Substitutions at the interface between an antibody Fv and YloU

A leucine lying just beyond a turn of aspartate, glycine and aspartate marks the site examined here on YloU, a putative alkaline shock family protein from Nonomuraea. The binder is an antibody Fv, with residues numbered sequentially along each chain rather than by an antibody convention. All structures and outcomes described here are computed predictions, and none has been measured.

Target sequence: MTLPAHGVLIPAQRIPAEQRGRTRIEDRVVSSIALQAANEVEQVREVLHRRSPAARVDGDLTTIRVDVALDYPAPVRTIASEIRNHVARRVLELTGLEVAQVDVRVTSLEVRS

Starting design: VH: QVQLQESGPGLVKPSETLSLTCTVSGFSVNLDSWHWVRQAPGKGLEWLGVIYITGSTKYNTPFTSRLTISVDTSKNQFSLKLSSVTAADTAVYYCARLKSPYGLHWGQGTLVTVSS VL: EIVLTQSPDFQSVTPKEKVTITCRASQSVGSYLHWYQQKPDQSPKLLIKHASTLESGIPSRFSGSGSGTDFTLTINSLEAEDAATYYCQQSDSLPWTFGQGTKLEIK

Here is the predicted structure of the unmutated complex.
């Protein structure tokens, strides 16, 4: 599979599970995509790297954790939902992996200076 | 504490559509992926399918033409429709949520009997 | 599709004995194999995840081992409350599949 690069790894093709060295999209690549996608949501002031790695790819499961600071004032529940949806969608688009869970934690609301 | 509760008719006639709803409490249904699994009486467990956060679905091969899984965010529910049922579709149906990072958290299950 | 075959199908066991249940996959699933316990009229409960990791709240008498195609669930000192049906499940690839089950009864 050839996808736009995020500077780490683009898997060439999927290989049947019974073969040694089965091509897998590395956690670091999915993490990078997820963190970038979270940052693309307008009300997100900063994406924090407090829970590393942001993504785990475990067999057929991809789970993601992101911590964000939002601009004040913000409808936190709505923005968190937008982040989850956008992250899941971008990971699917760029890697072909369906995301089983996205855990978004809003750590702070900050006033723009 | 996420809770899952299946509901729907306990009796469905052959050739009709089996329709079940899973009501989710303690978590928003549009923020996770959701599974259906069934168990025929006295038999083992059979994974039916999943709906992802994106709205994409994947179904077990025998069910690809008959199964629909969908989400209703306004009611905080996800649902299963299985068309053209036969007696072979008699089972306890479970809804389930992925328990991070592995394994499933299961609802209580509801028996659906397919009979004339 | 990955077929999981459990052995034995049924076992009658005396309390305090060691019980071993096996699960064989038709092709490698790495360590993406999980074990569930199901008591009569109840939904399945996760025991062991990722081949060998004990789920929180599960007694330490339960353990799991194996990788690839051959997996084992062990109950080191059976308690009466362990009478149940046990299932293995793989999450390496879709469709997710379960073993046919192993029923344990107390003598």
């Amino acid at each position: 599979m050839t996808l736009p690069a995020h500077g780490v790894l683009i898997p060439a093709q999927r290989i049947p599970a019974e073969q040694r060295g089965r091509t897998r999209i590395e956690d670091r690549v999915v993490s990078s995509i997820a963190l970038q996608a979270a940052n693309e949501v307008e009300q997100v002031r900063e994406v924090l790297h407090r829970r590393s790695p942001a993504a785990r790819v475990d067999g057929d499961l991809t789970t993601i954790r992101v911590d964000v600071a939002l601009d004040y004032p913000a409808p936190v529940r709505t923005i968190a939902s937008e982040i989850r949806n956008h992250v899941a969608r971008r990971v699917l688009e760029l890697t072909g992996l369906e995301v089983a869970q996205v855990d978004v934690r809003v750590t702070s609301l900050e006033v723009r200076s | 504490q996420v809770q899952l509760q299946e509901s729907g008719p306990g009796l469905v006639k052959p050739s009709e559509t089996l329709s079940l709803t899973c009501t989710v409490s303690g978590f928003s249904v549009n923020l996770d992926s959701w599974h259906w699994v069934r168990q025929a009486p006295g038999k083992g467990l059979e994974w039916l399918g999943v709906i992802y956060i994106t709205g994409s679905t994947k179904y077990n091969t025998p069910f690809t033409s008959r199964l629909t899984i969908s989400v209703d965010t306004s009611k905080n529910q996800f649902s299963l429709k299985l068309s053209s049922v036969t007696a072979a579709d008699t089972a306890v149906y479970y809804c389930a949520r992925l328990k991070s990072p592995y394994g499933l958290h299961w609802g209580q299950g509801t028996l659906v009997t397919v009979s004339s | 599709e990955i077929v999981l075959t459990q052995s034995p199908d049924f076992q009658s066991v005396t309390p305090k004995e060691k019980v071993t249940i096996t699960c064989r996959a038709s092709q490698s699933v790495g360590s993406y194999l999980h074990w569930y316990q199901q008591k009569p009229d109840q939904s399945p409960k996760l025991l062991i995840k990722h081949a060998s990791t004990l789920e929180s709240g599960i007694p330490s008498r339960f353990s799991g081992s194996g990788s690839g195609t051959d997996f084992t669930l062990t109950i080191n000192s059976l308690e009466a409350e362990d009478a149940a049906t046990y299932y293995c499940q793989q999450s390496d690839s879709l469709p997710w599949t379960f073993g046919q089950g192993t029923k344990l009864e107390i003598k």

In the starting design, heavy Leu98 and light Trp96 rest against that leucine, target Leu61. The light chain meets the turn, while heavy CDR-H2 reaches target Glu98 and a neighbouring helix. Each variant is built on and compared with the reference, the best design up to that point.

(1) The heavy Thr54Ile substitution greatly enhances predicted affinity for the target. In CDR-H2, the threonine lies against target Ala88 and Leu92 and hydrogen-bonds to target Glu98. Isoleucine keeps only the Ala88 contact, and heavy Ile53 loses touch with target Gln101. A nonpolar side chain may suit this helix face, although the contacts alone do not explain the gain. The variant becomes the reference.

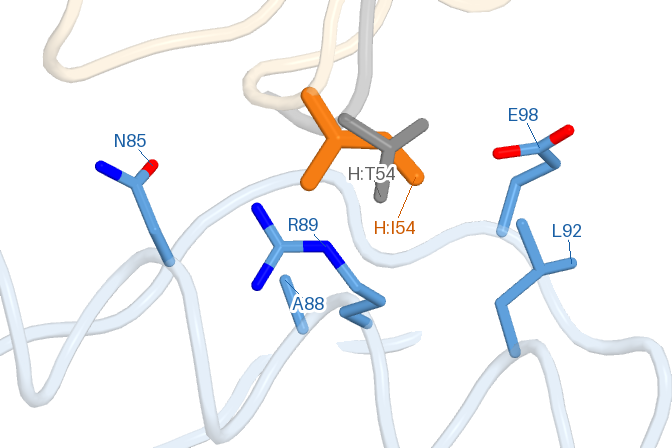
Heavy Thr54Ile, with the old side chain in gray, the new one in orange, and target Ala88, Arg89, Leu92 and Glu98 in blue. Only one of the repeated predictions is pictured each time, with dashes for its possible hydrogen bonds; the description keeps to bonds found in a majority of the models.

(2) The light Asp92Arg variant is predicted to bind the target far worse. In the reference, this CDR-L3 aspartate forms a salt bridge with target Arg20. Arginine preserves the backbone hydrogen bond to target Asp60 but brings a positive charge close to target Arg24. Exchanging attraction for repulsion probably accounts for the loss, and the aspartate stays.

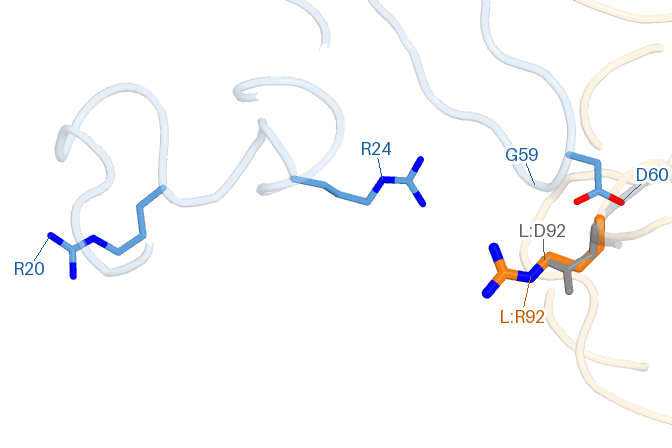
Light Asp92Arg beside target Arg20, Arg24 and Asp60.

(3) With heavy Ser100Gln applied, modelled binding is roughly maintained. The CDR-H3 serine hydrogen-bonds to target Gln101, and glutamine does the same while also lying against that residue. There seems to be room for a longer polar side chain but little benefit from it, so serine is retained.

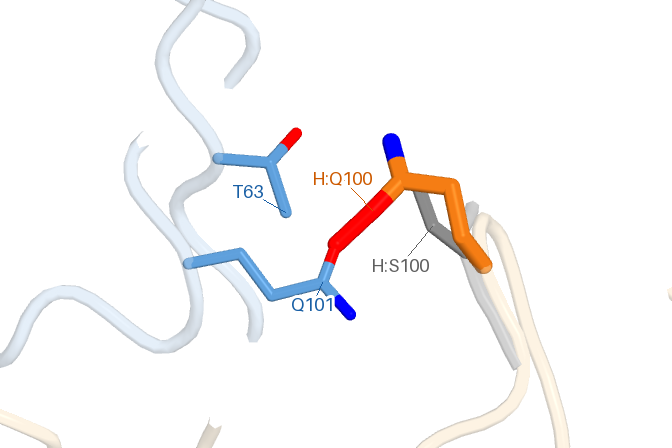
Heavy Ser100Gln with target Thr63 and Gln101.

(4) The light Tyr32Lys variant's computed affinity decreases sharply. The CDR-L1 tyrosine covers target Asp58 and Gly59 and hydrogen-bonds to the aspartate. Lysine forms a salt bridge with Asp58 but leaves Gly59, and the backbone hydrogen bond between light Ser91 and target Asp60 disappears. A complementary charge apparently cannot replace a ring lying across the turn. The reference is unchanged.

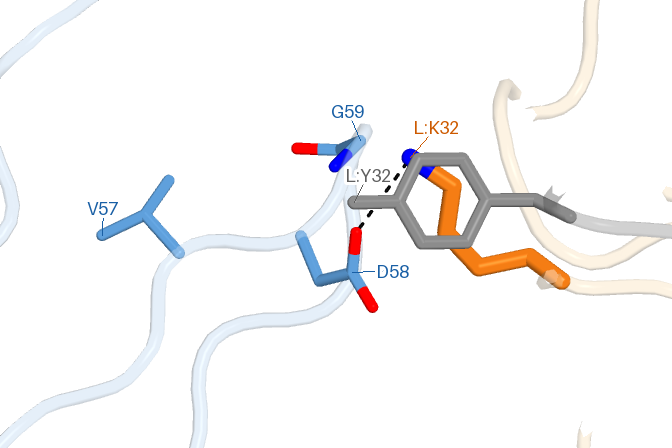
Light Tyr32Lys with target Val57, Asp58 and Gly59.

(5) The heavy Ile53Trp substitution strongly reduces predicted affinity. This CDR-H2 isoleucine fits against target Ala88 on the helix and target Val102 on a strand. With tryptophan, the complex cannot be modelled reliably, so its new contacts are unknown. The indole is plausibly too large for the space, and isoleucine remains.

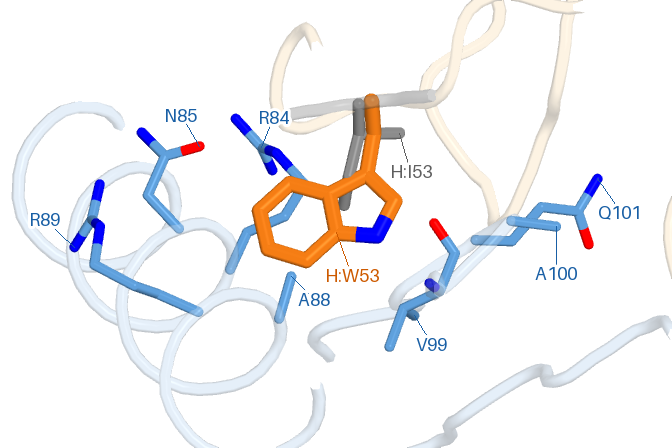
Heavy Ile53Trp superimposed on the reference pose, near target Arg84, Ala88 and Gln101.

(6) The heavy Asp32Arg variant is expected to bind the target worse. The CDR-H1 aspartate touches and hydrogen-bonds to target Gln101. With arginine, the Fv adopts a different pose, in which the new side chain only grazes target Leu94. Its greater length or reversed charge may disfavour the original arrangement, and the substitution is dropped.

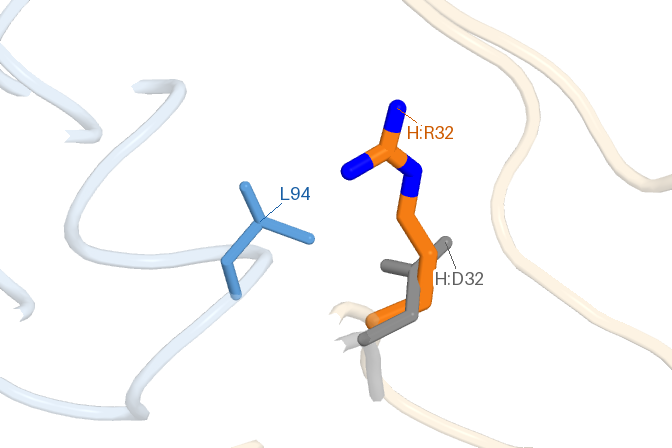
Heavy Asp32Arg near target Leu94, with the reference binder superimposed on the variant's pose.

(7) With heavy Ser33Val applied, predicted binding is much reduced. The CDR-H1 serine hydrogen-bonds to the backbone of target Ala100 through its own backbone and its hydroxyl, whereas valine merely rests against that residue. Heavy Asp32 also loses target Gln101 and heavy Ile53 loses target Val102, although heavy Pro101 gains contact with target Asp58. The small polar serine, which is kept, appears to help seat the surrounding loops.

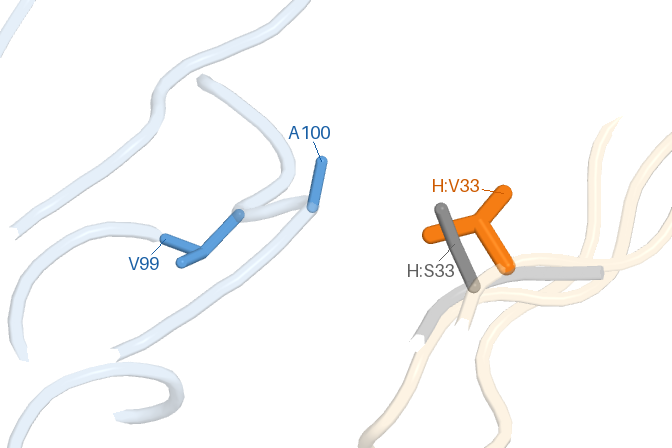
Heavy Ser33Val beside target Val99 and Ala100.

(8) The heavy Leu98Gln variant's modelled affinity falls steeply. The CDR-H3 leucine lies against target Leu61 and Gln101, and its backbone hydrogen-bonds to the latter. No dependable binding arrangement emerges for glutamine. Burying a polar amide against the target's leucine is likely to be costly, and the reference stands.

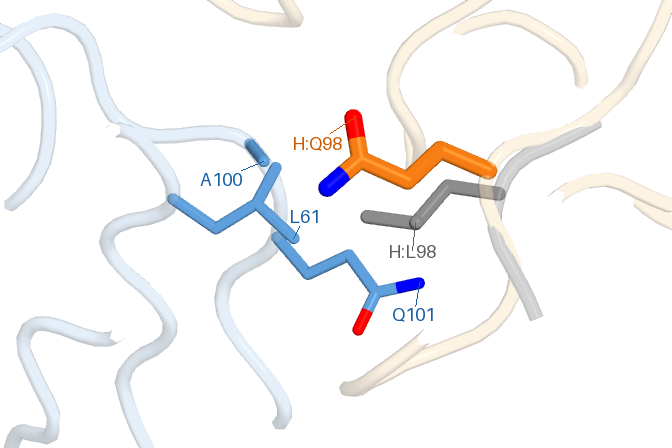
Heavy Leu98Gln superimposed on the reference pose, with target Leu61, Ala100 and Gln101.

(9) The light Leu94Trp substitution greatly reduces computed affinity. Leucine in this CDR-L3 position sits against target Asp60, which tryptophan scarcely reaches despite its size. A new hydrogen bond from light Ser93 to target Arg22 does not compensate. The rigid indole may fit the turn poorly, and leucine is retained.

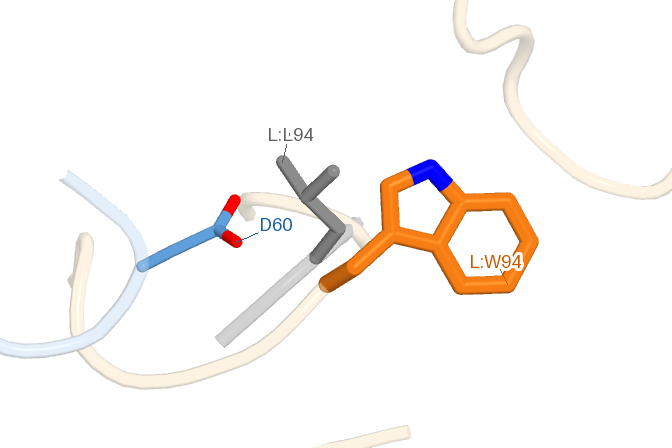
Light Leu94Trp with target Asp60.

(10) The heavy Tyr52Ile variant is predicted to bind much worse. The CDR-H2 tyrosine lies against target Glu98, while the isoleucine variant cannot be placed on the target with confidence. A shorter, branched side chain presumably lacks the broad face that a ring presents to this loop. The substitution is not carried forward.

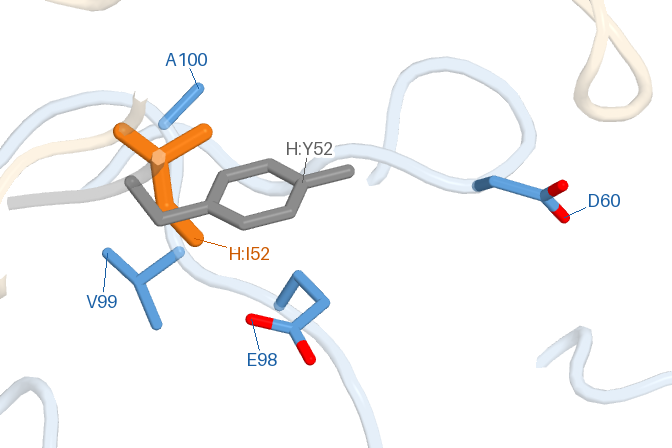
Heavy Tyr52Ile with target Asp60, Glu98, Val99 and Ala100.

(11) With light Trp96Ser applied, expected binding is severely reduced. The CDR-L3 tryptophan hydrogen-bonds to target Asp60 and covers target Leu61. With serine, the geometry of the complex is uncertain. Removing the indole probably leaves a gap beside the target's leucine, and tryptophan stays.

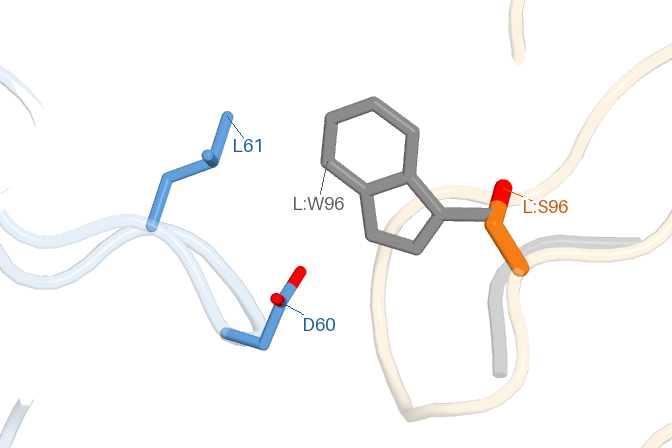
Light Trp96Ser superimposed on the reference pose, beside target Asp60 and Leu61.

(12) The light Tyr32His variant's predicted affinity is about the same. Like tyrosine, histidine covers target Asp58 and Gly59, though it hydrogen-bonds to the Gly59 backbone instead of Asp58. Taken with the lysine variant, this suggests that a flat ring matters more here than the particular polar partner. The reference keeps tyrosine.

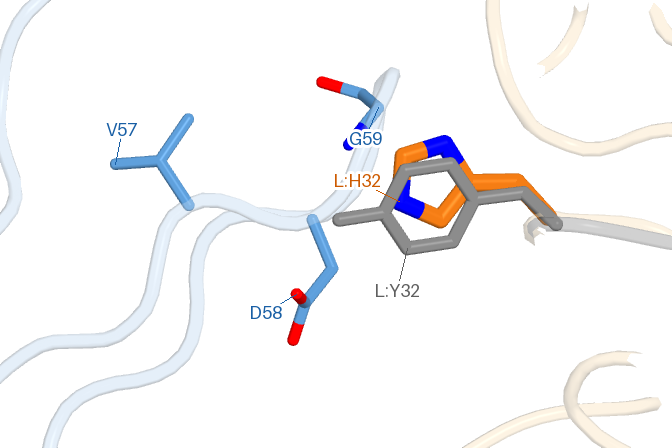
Light Tyr32His with target Val57, Asp58 and Gly59.

(13) The light Ser28Glu substitution is essentially neutral with respect to modelled affinity. Neither residue at this CDR-L1 position makes a persistent contact with the target. The added charge probably remains in solvent, and the substitution is not adopted.

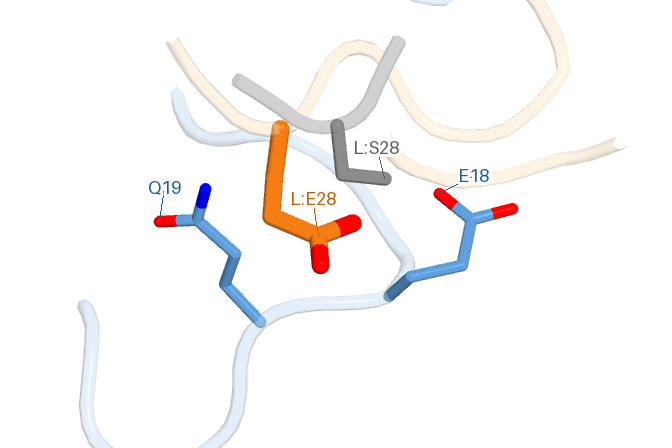
Light Ser28Glu with target Glu18 and Gln19.

(14) The heavy Tyr52Phe variant is predicted to bind the target better. Phenylalanine keeps the contact with target Glu98 and also reaches target Leu61. Light Leu94 gains a backbone hydrogen bond to target Asp60, while heavy Asp32 parts from target Gln101 and heavy Leu98 from target Leu61. Given the isoleucine result, the ring seems to be the useful feature, and losing the hydroxyl may let it settle against the nonpolar leucine. This variant becomes the reference.

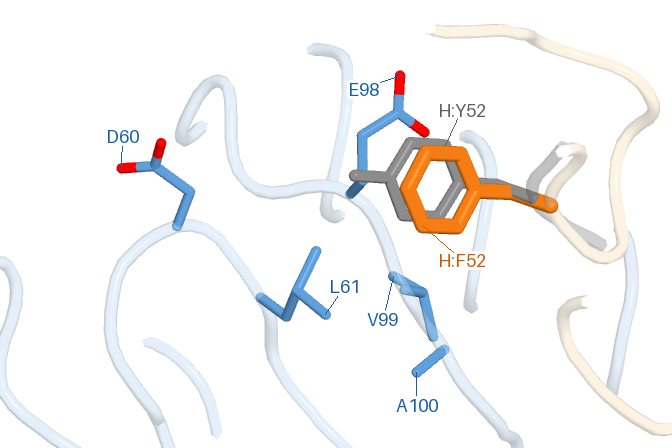
Heavy Tyr52Phe with target Asp60, Leu61, Glu98 and Ala100.

(15) With heavy Ser56Asn applied, computed binding is enhanced. Serine and asparagine both hydrogen-bond from CDR-H2 to target Glu98. In the variant, heavy Ile53 additionally touches target Gln101, and heavy Ile54 touches target Arg89. The longer amide may preserve the polar contact while allowing the loop to sit more snugly. The substitution is kept.

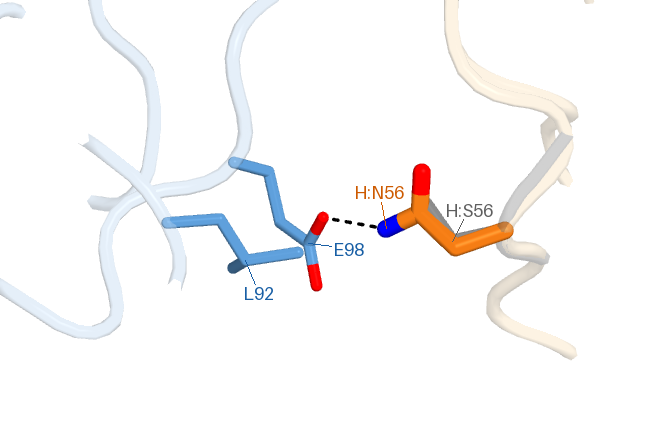
Heavy Ser56Asn beside target Leu92 and Glu98.

The best design overall carries heavy Tyr52Phe/Thr54Ile/Ser56Asn. It is predicted to bind far better than the starting design, and its interface is modelled with confidence.

Final design: VH: QVQLQESGPGLVKPSETLSLTCTVSGFSVNLDSWHWVRQAPGKGLEWLGVIFIIGNTKYNTPFTSRLTISVDTSKNQFSLKLSSVTAADTAVYYCARLKSPYGLHWGQGTLVTVSS VL: EIVLTQSPDFQSVTPKEKVTITCRASQSVGSYLHWYQQKPDQSPKLLIKHASTLESGIPSRFSGSGSGTDFTLTINSLEAEDAATYYCQQSDSLPWTFGQGTKLEIK

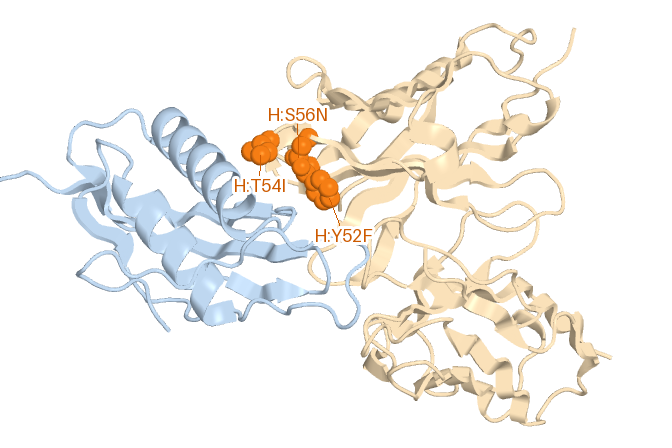
The final complex, with the target in pale blue, the binder in pale orange and the side chains of heavy Tyr52Phe/Thr54Ile/Ser56Asn as orange spheres.

Against this target, the predictions favour a largely nonpolar CDR-H2 with a polar edge. Heavy Phe52 supplies a ring against target Leu61 and Glu98, and heavy Ile53 and Ile54 place medium-sized aliphatic side chains on the helix around target Ala88. Heavy Asn56 and Lys58 meet target Glu98 through hydrogen bonding and a salt bridge, respectively.

Around the target's turn, they favour a ring at light position 32, leucine at light 94 and tryptophan at light 96, with an acidic residue at light 92 facing target Arg22 and Arg24. Heavy Tyr102 hydrogen-bonds to target Arg56 and Asp58, although no variant tests it. Heavy Asp32, Ser33 and Leu98 are preferred to the replacements tried, even though they are not among the final design's modelled contacts.

The predictions disfavour positive charge at light 32, light 92 and heavy 32, tryptophan at heavy 53 and light 94, and loss of the ring at heavy 52 or light 96. Every predicted gain comes from a substitution that changes side-chain size only modestly.